# Editing a minibinder against a MOSC domain-containing protein

The target was a MOSC domain-containing protein from unclassified Acidobacteriota.

Target sequence: MTSETRPHVRALFVSPRQGEPMQPRPQVLARAEHGFDGDAHARPGGSRQVLLLDAETLAALGVAPGALKENITTESLDVPRLQPGTRLRVGSALLEITKECTPCAFVESVQAGLLEKVRGRRGMLARVVEGGPIQVGDSVQVEKTKSENRNS

Starting binder sequence: MKKEFAKEVKRFIKETRKLLDKMNKKTKEYDKADDLLVMISDLVTVEPLTEKAIKHIREYRKELLKLVKILERMAAQ

Predicted starting complex, target first:
């Protein structure tokens, strides 16, 4: 019988210097309130520390992992449906979704027509609540915050 | 002409990042300003730099400068 596919890390990326392409990594270290070690795109202390994008969206758009500058490419996780405030256990790290990544004209430079196609699925930004190592293949688990209403 | 524009924009990005790093990062104004600066930063690295990208950079920069003025007033209070 087919097994249930569980959410996991498909790929990890950092950009070592501003303006350089994203580089794949087998493993990264997430730092609380910072982002990933070695990522020049991290914005410490703000809402833009880590960018998540699902491999399913990338495949549907015909775009390779990392091309839209995400740090974590997930598999089997419905990233577009994640809400701000949702917490994700990703390997040893705990992330909290902060906001939707807003598409801009850069996206069109990756592929003509892509800016319109990514509406609502350009990825989700997060902050690092608890740091730790993350490896390709690690589980991604949505943790309960206020997602289930047991009293109402 | 486009090379000089890109050089000036990269200088603007560097200087503006220094200003924003000093601001309260927990405000909606900071969050919007940070988004705009990232958008400018992404666009200025596209080669070749098209006229369409230049127009977007100018639009984002104008909006960003309005937010910087607001953030500076908030910091002075």
């Amino acid at each position: 019988m087919t097994s249930e596919t569980r959410p996991h890390v498909r790929a990890l990326f950092v950009s070592p210097r501003q303006g350089e392409p994203m580089q794949p990594r087998p493993q990264v270290l997430a730092r609380a309130e910072h982002g990933f070690d070695g990522d020049a795109h991290a914005r410490p202390g703000g809402s833009r520390q880590v960018l998540l994008l699902d491999a399913e969206t990338l495949a549907a758009l015909g775009v390779a992992p990392g091309a839209l500058k995400e740090n974590i490419t997930t598999e089997s996780l419905d990233v577009p449906r994640l809400q701000p405030g949702t917490r994700l256990r990703v390997g040893s790290a705990l992330l909290e979704i902060t906001k939707e990544c807003t598409p801009c004209a850069f996206v069109e430079s990756v592929q003509a027509g892509l800016l319109e196609k990514v509406r609502g699925r350009r990825g989700m930004l997060a902050r690092v609540v608890e740091g730790g190592p993350i490896q390709v293949g690690d589980s991604v688990q949505v943790e309960k915050t206020k997602s289930e209403n047991r009293n109402s | 002409m486009k090379k000089e524009f890109a050089k000036e924009v990269k200088r603007f990005i560097k200087e503006t990042r220094k200003l924003l790093d000093k601001m309260n990062k927990k405000t909606k104004e900071y969050d919007k300003a940070d988004d705009l600066l990232v958008m400018i930063s992404d666009l200025v690295t596209v080669e070749p730099l098209t006229e369409k990208a230049i127009k977007h950079i100018r639009e984002y920069r104008k909006e960003l400068l309005k937010l910087v003025k607001i953030l500076e007033r908030m910091a002075a209070q």

Every structure and outcome here was predicted by computer, and none was tested in the laboratory.

1. Met39→Phe/Glu51→Lys improved the modelled interface, and this variant became the running best. In the binder's second helix, Phe39 lay against target Thr102 and Cys104, as methionine had. A flat ring may cover that patch better, but Lys51 in the third helix could also have contributed, although neither it nor the original glutamate made lasting contact with the target.

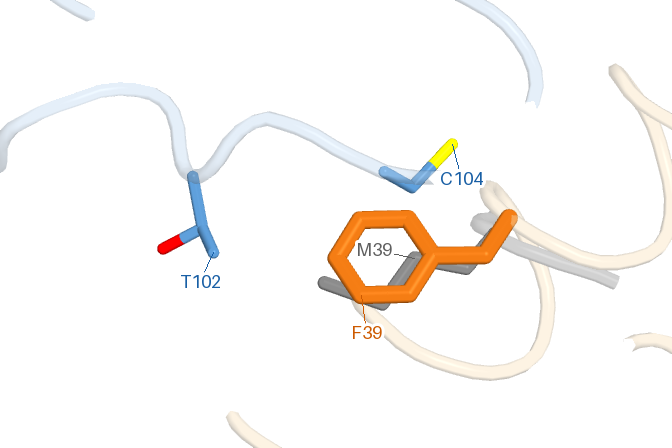
Met39→Phe is shown beside target Thr102 and Cys104, with the old side chain gray, the new one orange and target residues blue. These views use one predicted model apiece and draw its polar contacts as dashes; a bond that most other predictions lack is treated as absent in the text.

2. With Asp31→Asn/Tyr60→Trp, predicted affinity was lower. Asn31, in the second helix, kept the hydrogen bond to target Ser47 but, being neutral, lost the salt bridge to target Lys99. In the third helix, Trp60 settled against target Cys104 and Ala105, which tyrosine had only grazed. The lost charge may have outweighed the added packing.

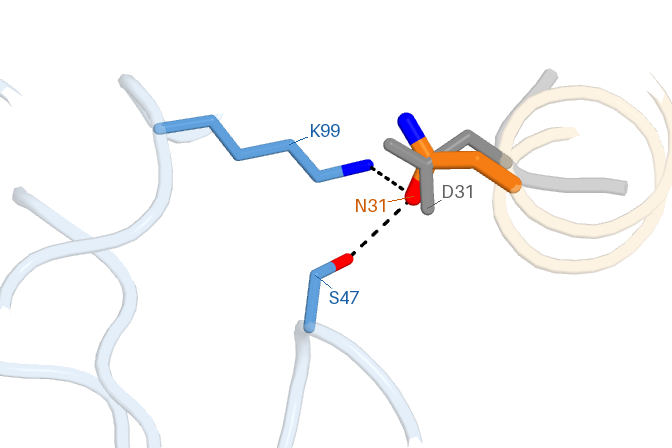
Asp31→Asn is shown with target Ser47 and Lys99.

3. Predicted affinity fell sharply with Phe39→Met/Thr45→Gly, and the binder could not be placed reliably. Methionine had already worked at position 39 in the starting design, so suspicion fell on Gly45. It removed a loop side chain that had rested on target Gly19 and may have made the loop too flexible.

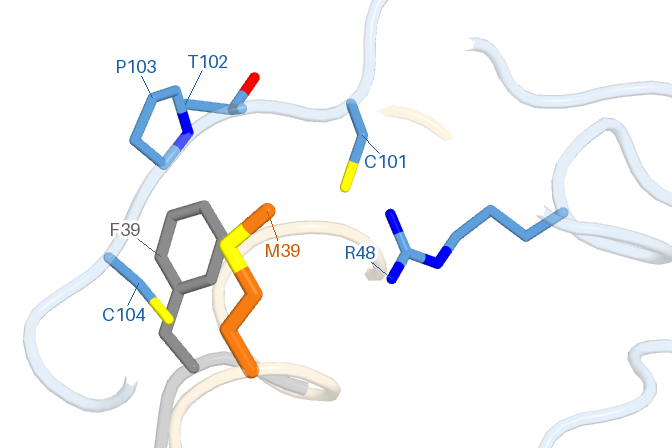
Phe39→Met is shown near target Arg48, Thr102 and Cys104.

4. The modelled interface deteriorated with Phe39→Asp/Asp42→Leu. The short, charged Asp39 still touched target Cys104 but lost Thr102. Further along the second helix, Leu42 stayed against target Lys69 and Phe106 but could not form a salt bridge with the lysine. Either loss could have mattered.

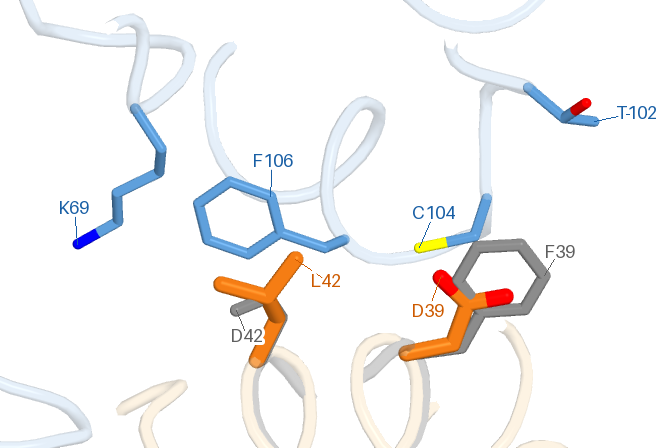
Asp42→Leu and Phe39→Asp are shown with target Lys69, Thr102, Cys104 and Phe106.

5. Asp35→Gly/Phe39→Leu/Leu43→Phe gave much lower predicted affinity, with no dependable binding arrangement. All three edits lay along the contact face of the second helix. Glycine removed the salt bridges to target Arg48 and Lys99 and tends to destabilize helices, while the other edits reshaped the side chains facing target Thr102, Cys104 and Ala105. Their effects could not be separated.

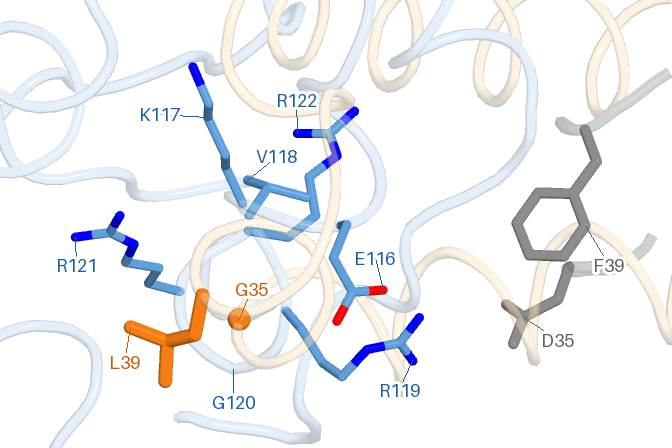
Phe39→Leu and Asp35→Gly are shown near target Glu116 to Arg122, with the variant overlaid on the earlier pose.

6. Under Phe39→Glu/Asp42→Leu/Val46→His, the modelled interface deteriorated greatly. Glu39 lost target Thr102, and Leu42 again gave up the salt bridge to target Lys69. In the loop, His46 kept valine's contact with target Ser109 and added a hydrogen bond to its backbone. Any benefit was apparently outweighed, perhaps by the cost of putting a charge against target Cys104.

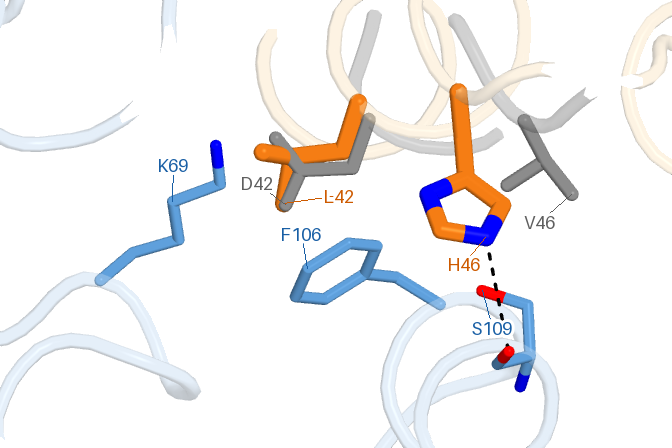
Asp42→Leu and Val46→His are shown with target Lys69, Phe106 and Ser109.

7. Lys25→Ile/Phe39→Val lowered predicted affinity. The long lysine had reached from a binder loop to target Gly45, whereas isoleucine did not. Val39 held target Cys104 but not Thr102, suggesting it was too short to span both. A new salt bridge between binder Asp21 and target Arg43 did not make up the difference.

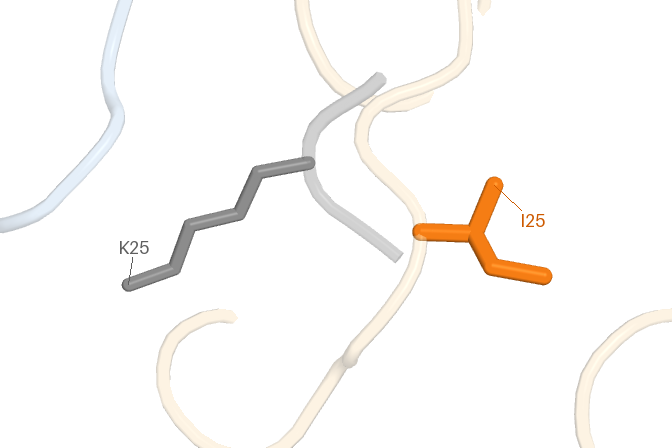
Lys25→Ile is shown with the old binder overlaid on the new pose and no target residue close enough to draw.

8. After Asp34→Glu/Asp42→Leu, the modelled interface deteriorated. In the second helix, Asp34 had only brushed target Arg43 and Arg48, and the longer glutamate formed a salt bridge with Arg43. Leu42, however, kept only target Phe106 and lost Lys69 entirely. That made leucine the likelier cause, though it had never been tried alone.

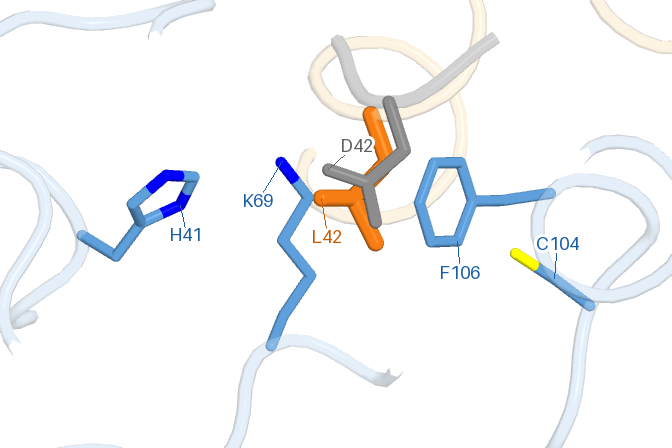
Asp42→Leu is shown among target His41, Lys69, Cys104 and Phe106.

9. Asp34→Glu/Phe39→Met left predicted affinity about the same, and the running best was retained. Glu34 leaned on target Arg43, this time without a salt bridge, while Met39 covered both target Thr102 and Cys104. Unless the edits offset each other, position 39 seemed to need a long nonpolar side chain more than a ring specifically.

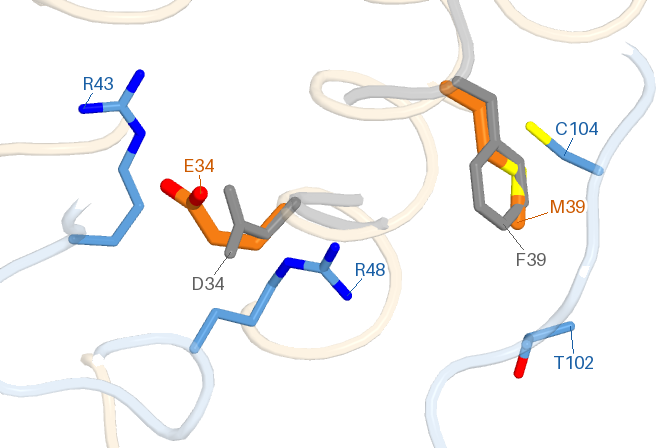
Phe39→Met and Asp34→Glu are shown with target Arg43, Arg48, Thr102 and Cys104.

10. Predicted affinity was lower for Asp34→Tyr/Tyr60→His. Tyr34 lay against target Arg43, while His60 lost the light touch on target Cys104 and Ala105. Binder Arg17 gained hydrogen bonds to target Gln18 and the Ala40 backbone, and binder Asp21 paired with target Arg43. These mostly added contacts did not explain the decline.

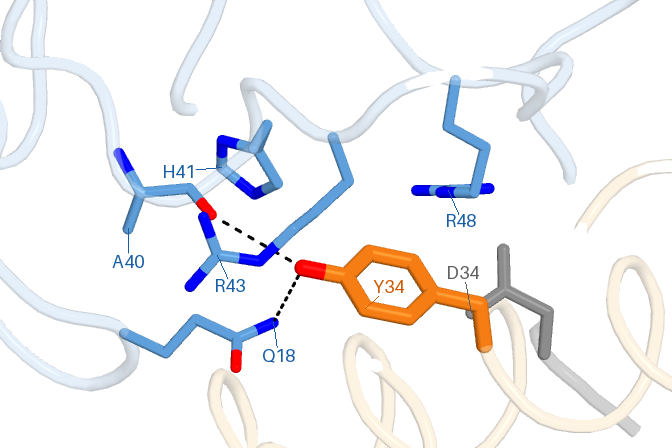
Asp34→Tyr is shown near target Gln18, His41, Arg43 and Arg48.

11. The modelled interface deteriorated severely with Lys26→Phe/Val38→Gln, leaving the binder's position uncertain. Lys26, in a loop, had scarcely met target Gly45, whereas Val38 in the second helix had sat against target Arg48. A longer polar side chain might have crowded that arginine, but the new hydrophobic ring in the loop could also have been responsible.

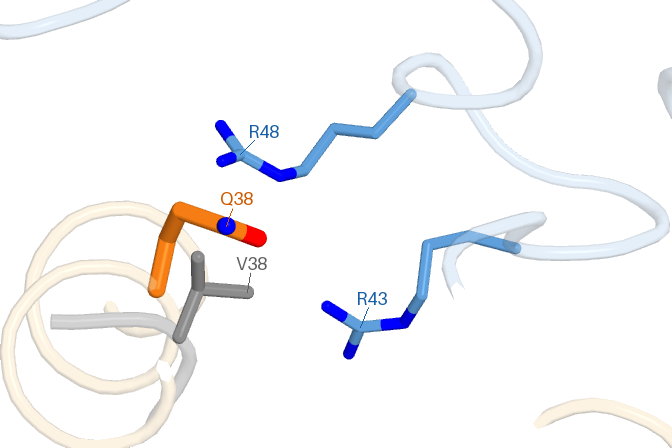
Val38→Gln is shown with target Arg43 and Arg48.

12. Ser41→Glu/Ala53→Ile raised predicted affinity and was carried forward as the running best. Serine, in the second helix, had made no persistent target contact. Glutamate reached target Gln18, resting against it and hydrogen bonding to it, and formed a salt bridge with target Arg43. Its length and charge plausibly drove the gain, although Ile53, away from the target in the third helix, may have helped the fold.

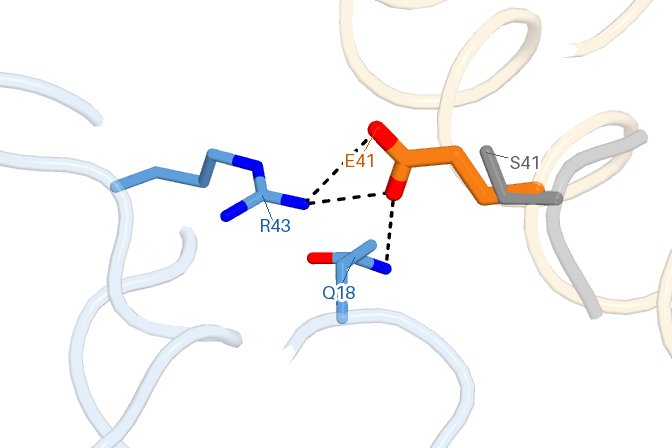
Ser41→Glu is shown with target Gln18 and Arg43.

13. For Asp42→Tyr/His56→Asp, predicted affinity was far lower and no trustworthy complex emerged. Tyrosine removed the charge that had paired with target Lys69. In the third helix, aspartate replaced a histidine ring that had rested on target Ala105, a nonpolar partner ill suited to a carboxylate. This variant alone could not distinguish the two explanations.

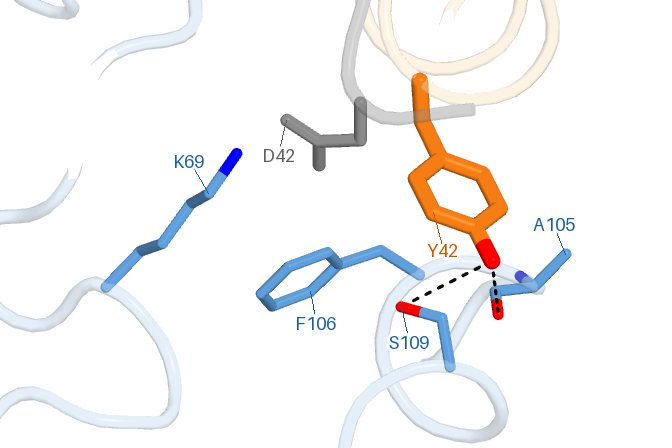
Asp42→Tyr is shown near target Lys69, Ala105, Phe106 and Ser109.

14. Ala6→Ser/Thr45→Pro made the modelled interface deteriorate sharply, again without a reliable placement. Proline constrained the loop where threonine had met target Gly19. Ala6, in the first helix, had not engaged the target, though serine is a poorer helix former and might have disturbed the fold. The contacts offered no clear cause.

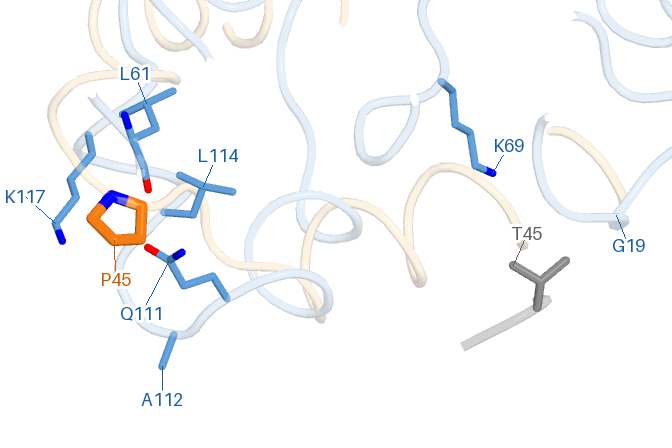
Thr45→Pro is shown with target residues including Gly19, Lys69 and Leu114, with the variant overlaid on the earlier pose.

15. With Asp35→Glu/Asp42→Tyr/Thr45→Pro, the modelled interface improved, giving a new running best. Glu35 kept the salt bridge to target Arg48, gave up target Lys99, and reached target Thr102 with a hydrogen bond. Tyr42 lay against target His41 as well as Lys69 and Phe106, so broader coverage may have repaid the lost salt bridge in a way leucine had not. Pro45 stayed on target Gly19.

Elsewhere, binder Arg17 gained hydrogen bonds to the backbone of target Ala40 and Ala42. Binder Asp31 bonded through its backbone to target Arg48, while its packing against target Lys99 and that of binder Val38 against Arg48 were lost. No single edit could be credited, but Tyr42 and Pro45 were evidently acceptable in this combination, shifting suspicion in the preceding variants toward Asp56 and Ser6.

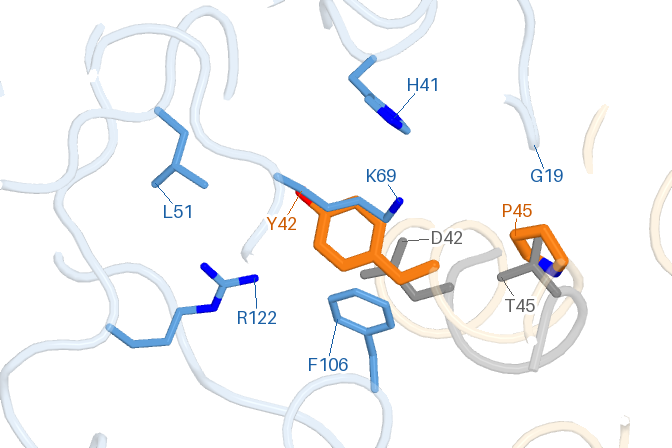
Asp42→Tyr and Thr45→Pro are shown with target Gly19, His41, Lys69 and Phe106.

16. Arg17→Tyr/Asp34→Asn resulted in lower predicted affinity. In the first helix, Tyr17 relieved the closeness of like charges with target Arg43 but lost the backbone hydrogen bonds to target Ala40 and Ala42. Asp34 had by now formed salt bridges with target Arg43 and Arg48, which neutral asparagine could not keep. Binder Asp31 also lost its bonds to Arg48. New links from binder Lys25 to the target Pro44 backbone and binder Glu35 to target Lys99 apparently did not compensate.

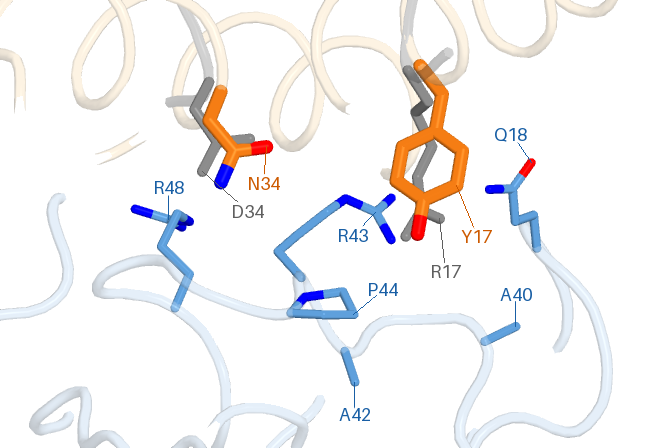
Arg17→Tyr and Asp34→Asn are shown with target Ala40, Ala42, Arg43 and Arg48.

17. Predicted affinity dropped steeply with Leu37→Asp/Val38→Leu, and the binding arrangement became unreliable. Both original residues had only skimmed target Arg43, with Val38 also near target Arg48, so lost contacts explained little. Aspartate may have destabilized the second helix, or the larger leucine may have crowded the arginines.

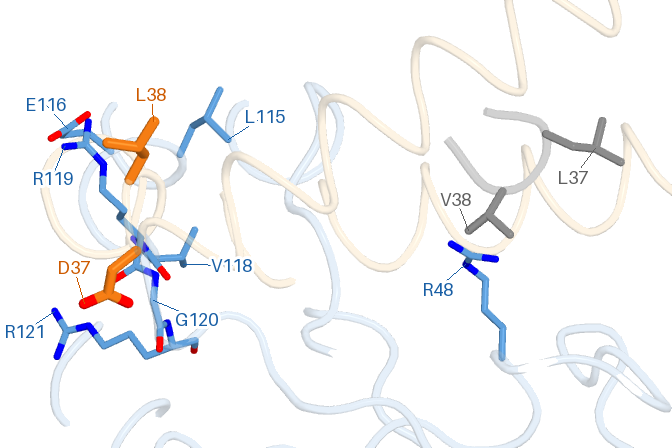
Leu37→Asp and Val38→Leu are shown near target Arg48 and Leu115 to Arg121, with the variant overlaid on the earlier pose.

18. Asp31→Trp/Asp34→Gln caused a large deterioration in the modelled interface, with no credible docking. Asp31 had formed salt bridges with target Arg48 and Lys99, and Asp34 with target Arg43 and Arg48. Removing both charges probably left this basic patch poorly matched, and tryptophan's bulk may have added to the problem.

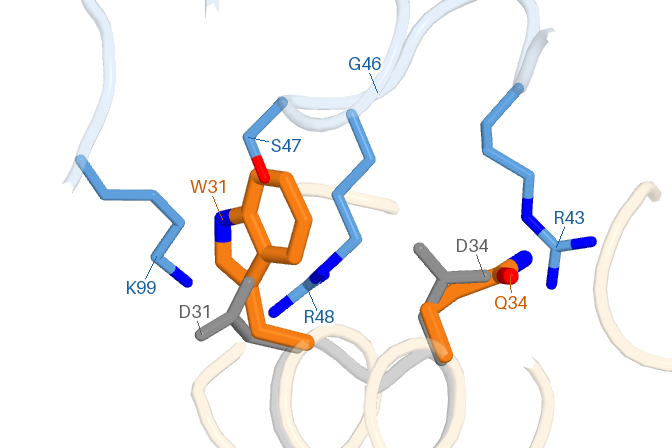
Asp31→Trp and Asp34→Gln are shown near target Arg43, Arg48 and Lys99, with the variant overlaid on the earlier pose.

19. Predicted affinity was much lower with Glu41→Asp/Pro45→Tyr/Val46→Leu. Asp41 lost target Gln18 and Arg43, suggesting that charge without reach was insufficient. Tyr45 met target Ala105 instead of Gly19, and Leu46 lost valine's contacts with target Phe106 and Ser109. Binder Arg17 also lost its backbone hydrogen bonds, and binder Asp34 its salt bridge to target Arg43. Although binder Glu35 paired with target Lys99, such widespread losses suggested that the binder had shifted.

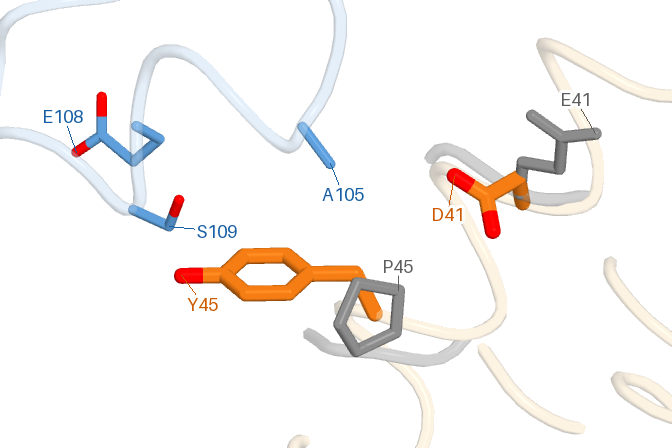
Pro45→Tyr and Glu41→Asp are shown near target Ala105, Glu108 and Ser109, with the old binder overlaid on the new pose.

The best design overall was variant 15, which accumulated Asp35→Glu/Met39→Phe/Ser41→Glu/Asp42→Tyr/Thr45→Pro/Glu51→Lys/Ala53→Ile. Its interface was modelled with confidence, and its predicted affinity was far higher than that of the starting design.

Final binder sequence: MKKEFAKEVKRFIKETRKLLDKMNKKTKEYDKADELLVFIEYLVPVEPLTKKIIKHIREYRKELLKLVKILERMAAQ

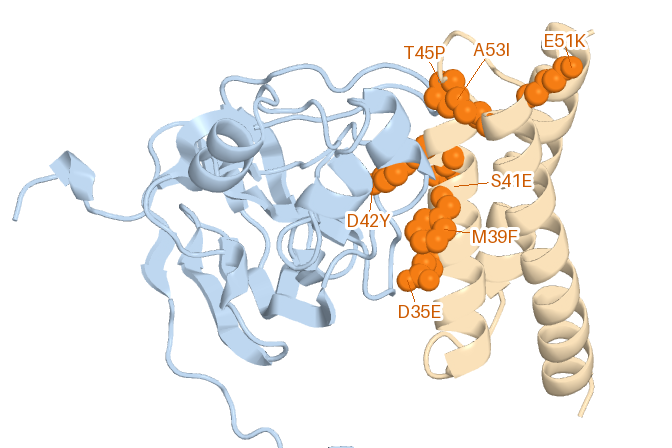
The final complex is shown with the target pale blue, the binder pale orange and side chains that differ from the start as orange spheres.

The predictions favored a binder whose second helix presented acidic side chains to target Arg43, Arg48 and Lys99. Binder Asp31, Asp34, Glu35 and Glu41 supplied them, with glutamate's length reaching target Thr102 from position 35 and target Gln18 from position 41. Beside these, the predictions favored a large nonpolar residue at binder position 39 over target Thr102 and Cys104, and tyrosine at 42 across target His41, Lys69 and Phe106. Binder Leu43, Val46, His56 and Tyr60 covered the target helix bearing Ala105, Phe106 and Ser109, while binder Pro45 met target Gly19 and binder Arg17 bonded to the target backbone.

The modelled outcomes argued against neutralizing the acidic cluster, or placing a short or charged residue at binder position 39, leucine at 42, glycine or tyrosine at 45, aspartate at 37 or 56, or a larger side chain at 38. Because every variant combined edits, these preferences remained inferences that could depend on the surrounding sequence.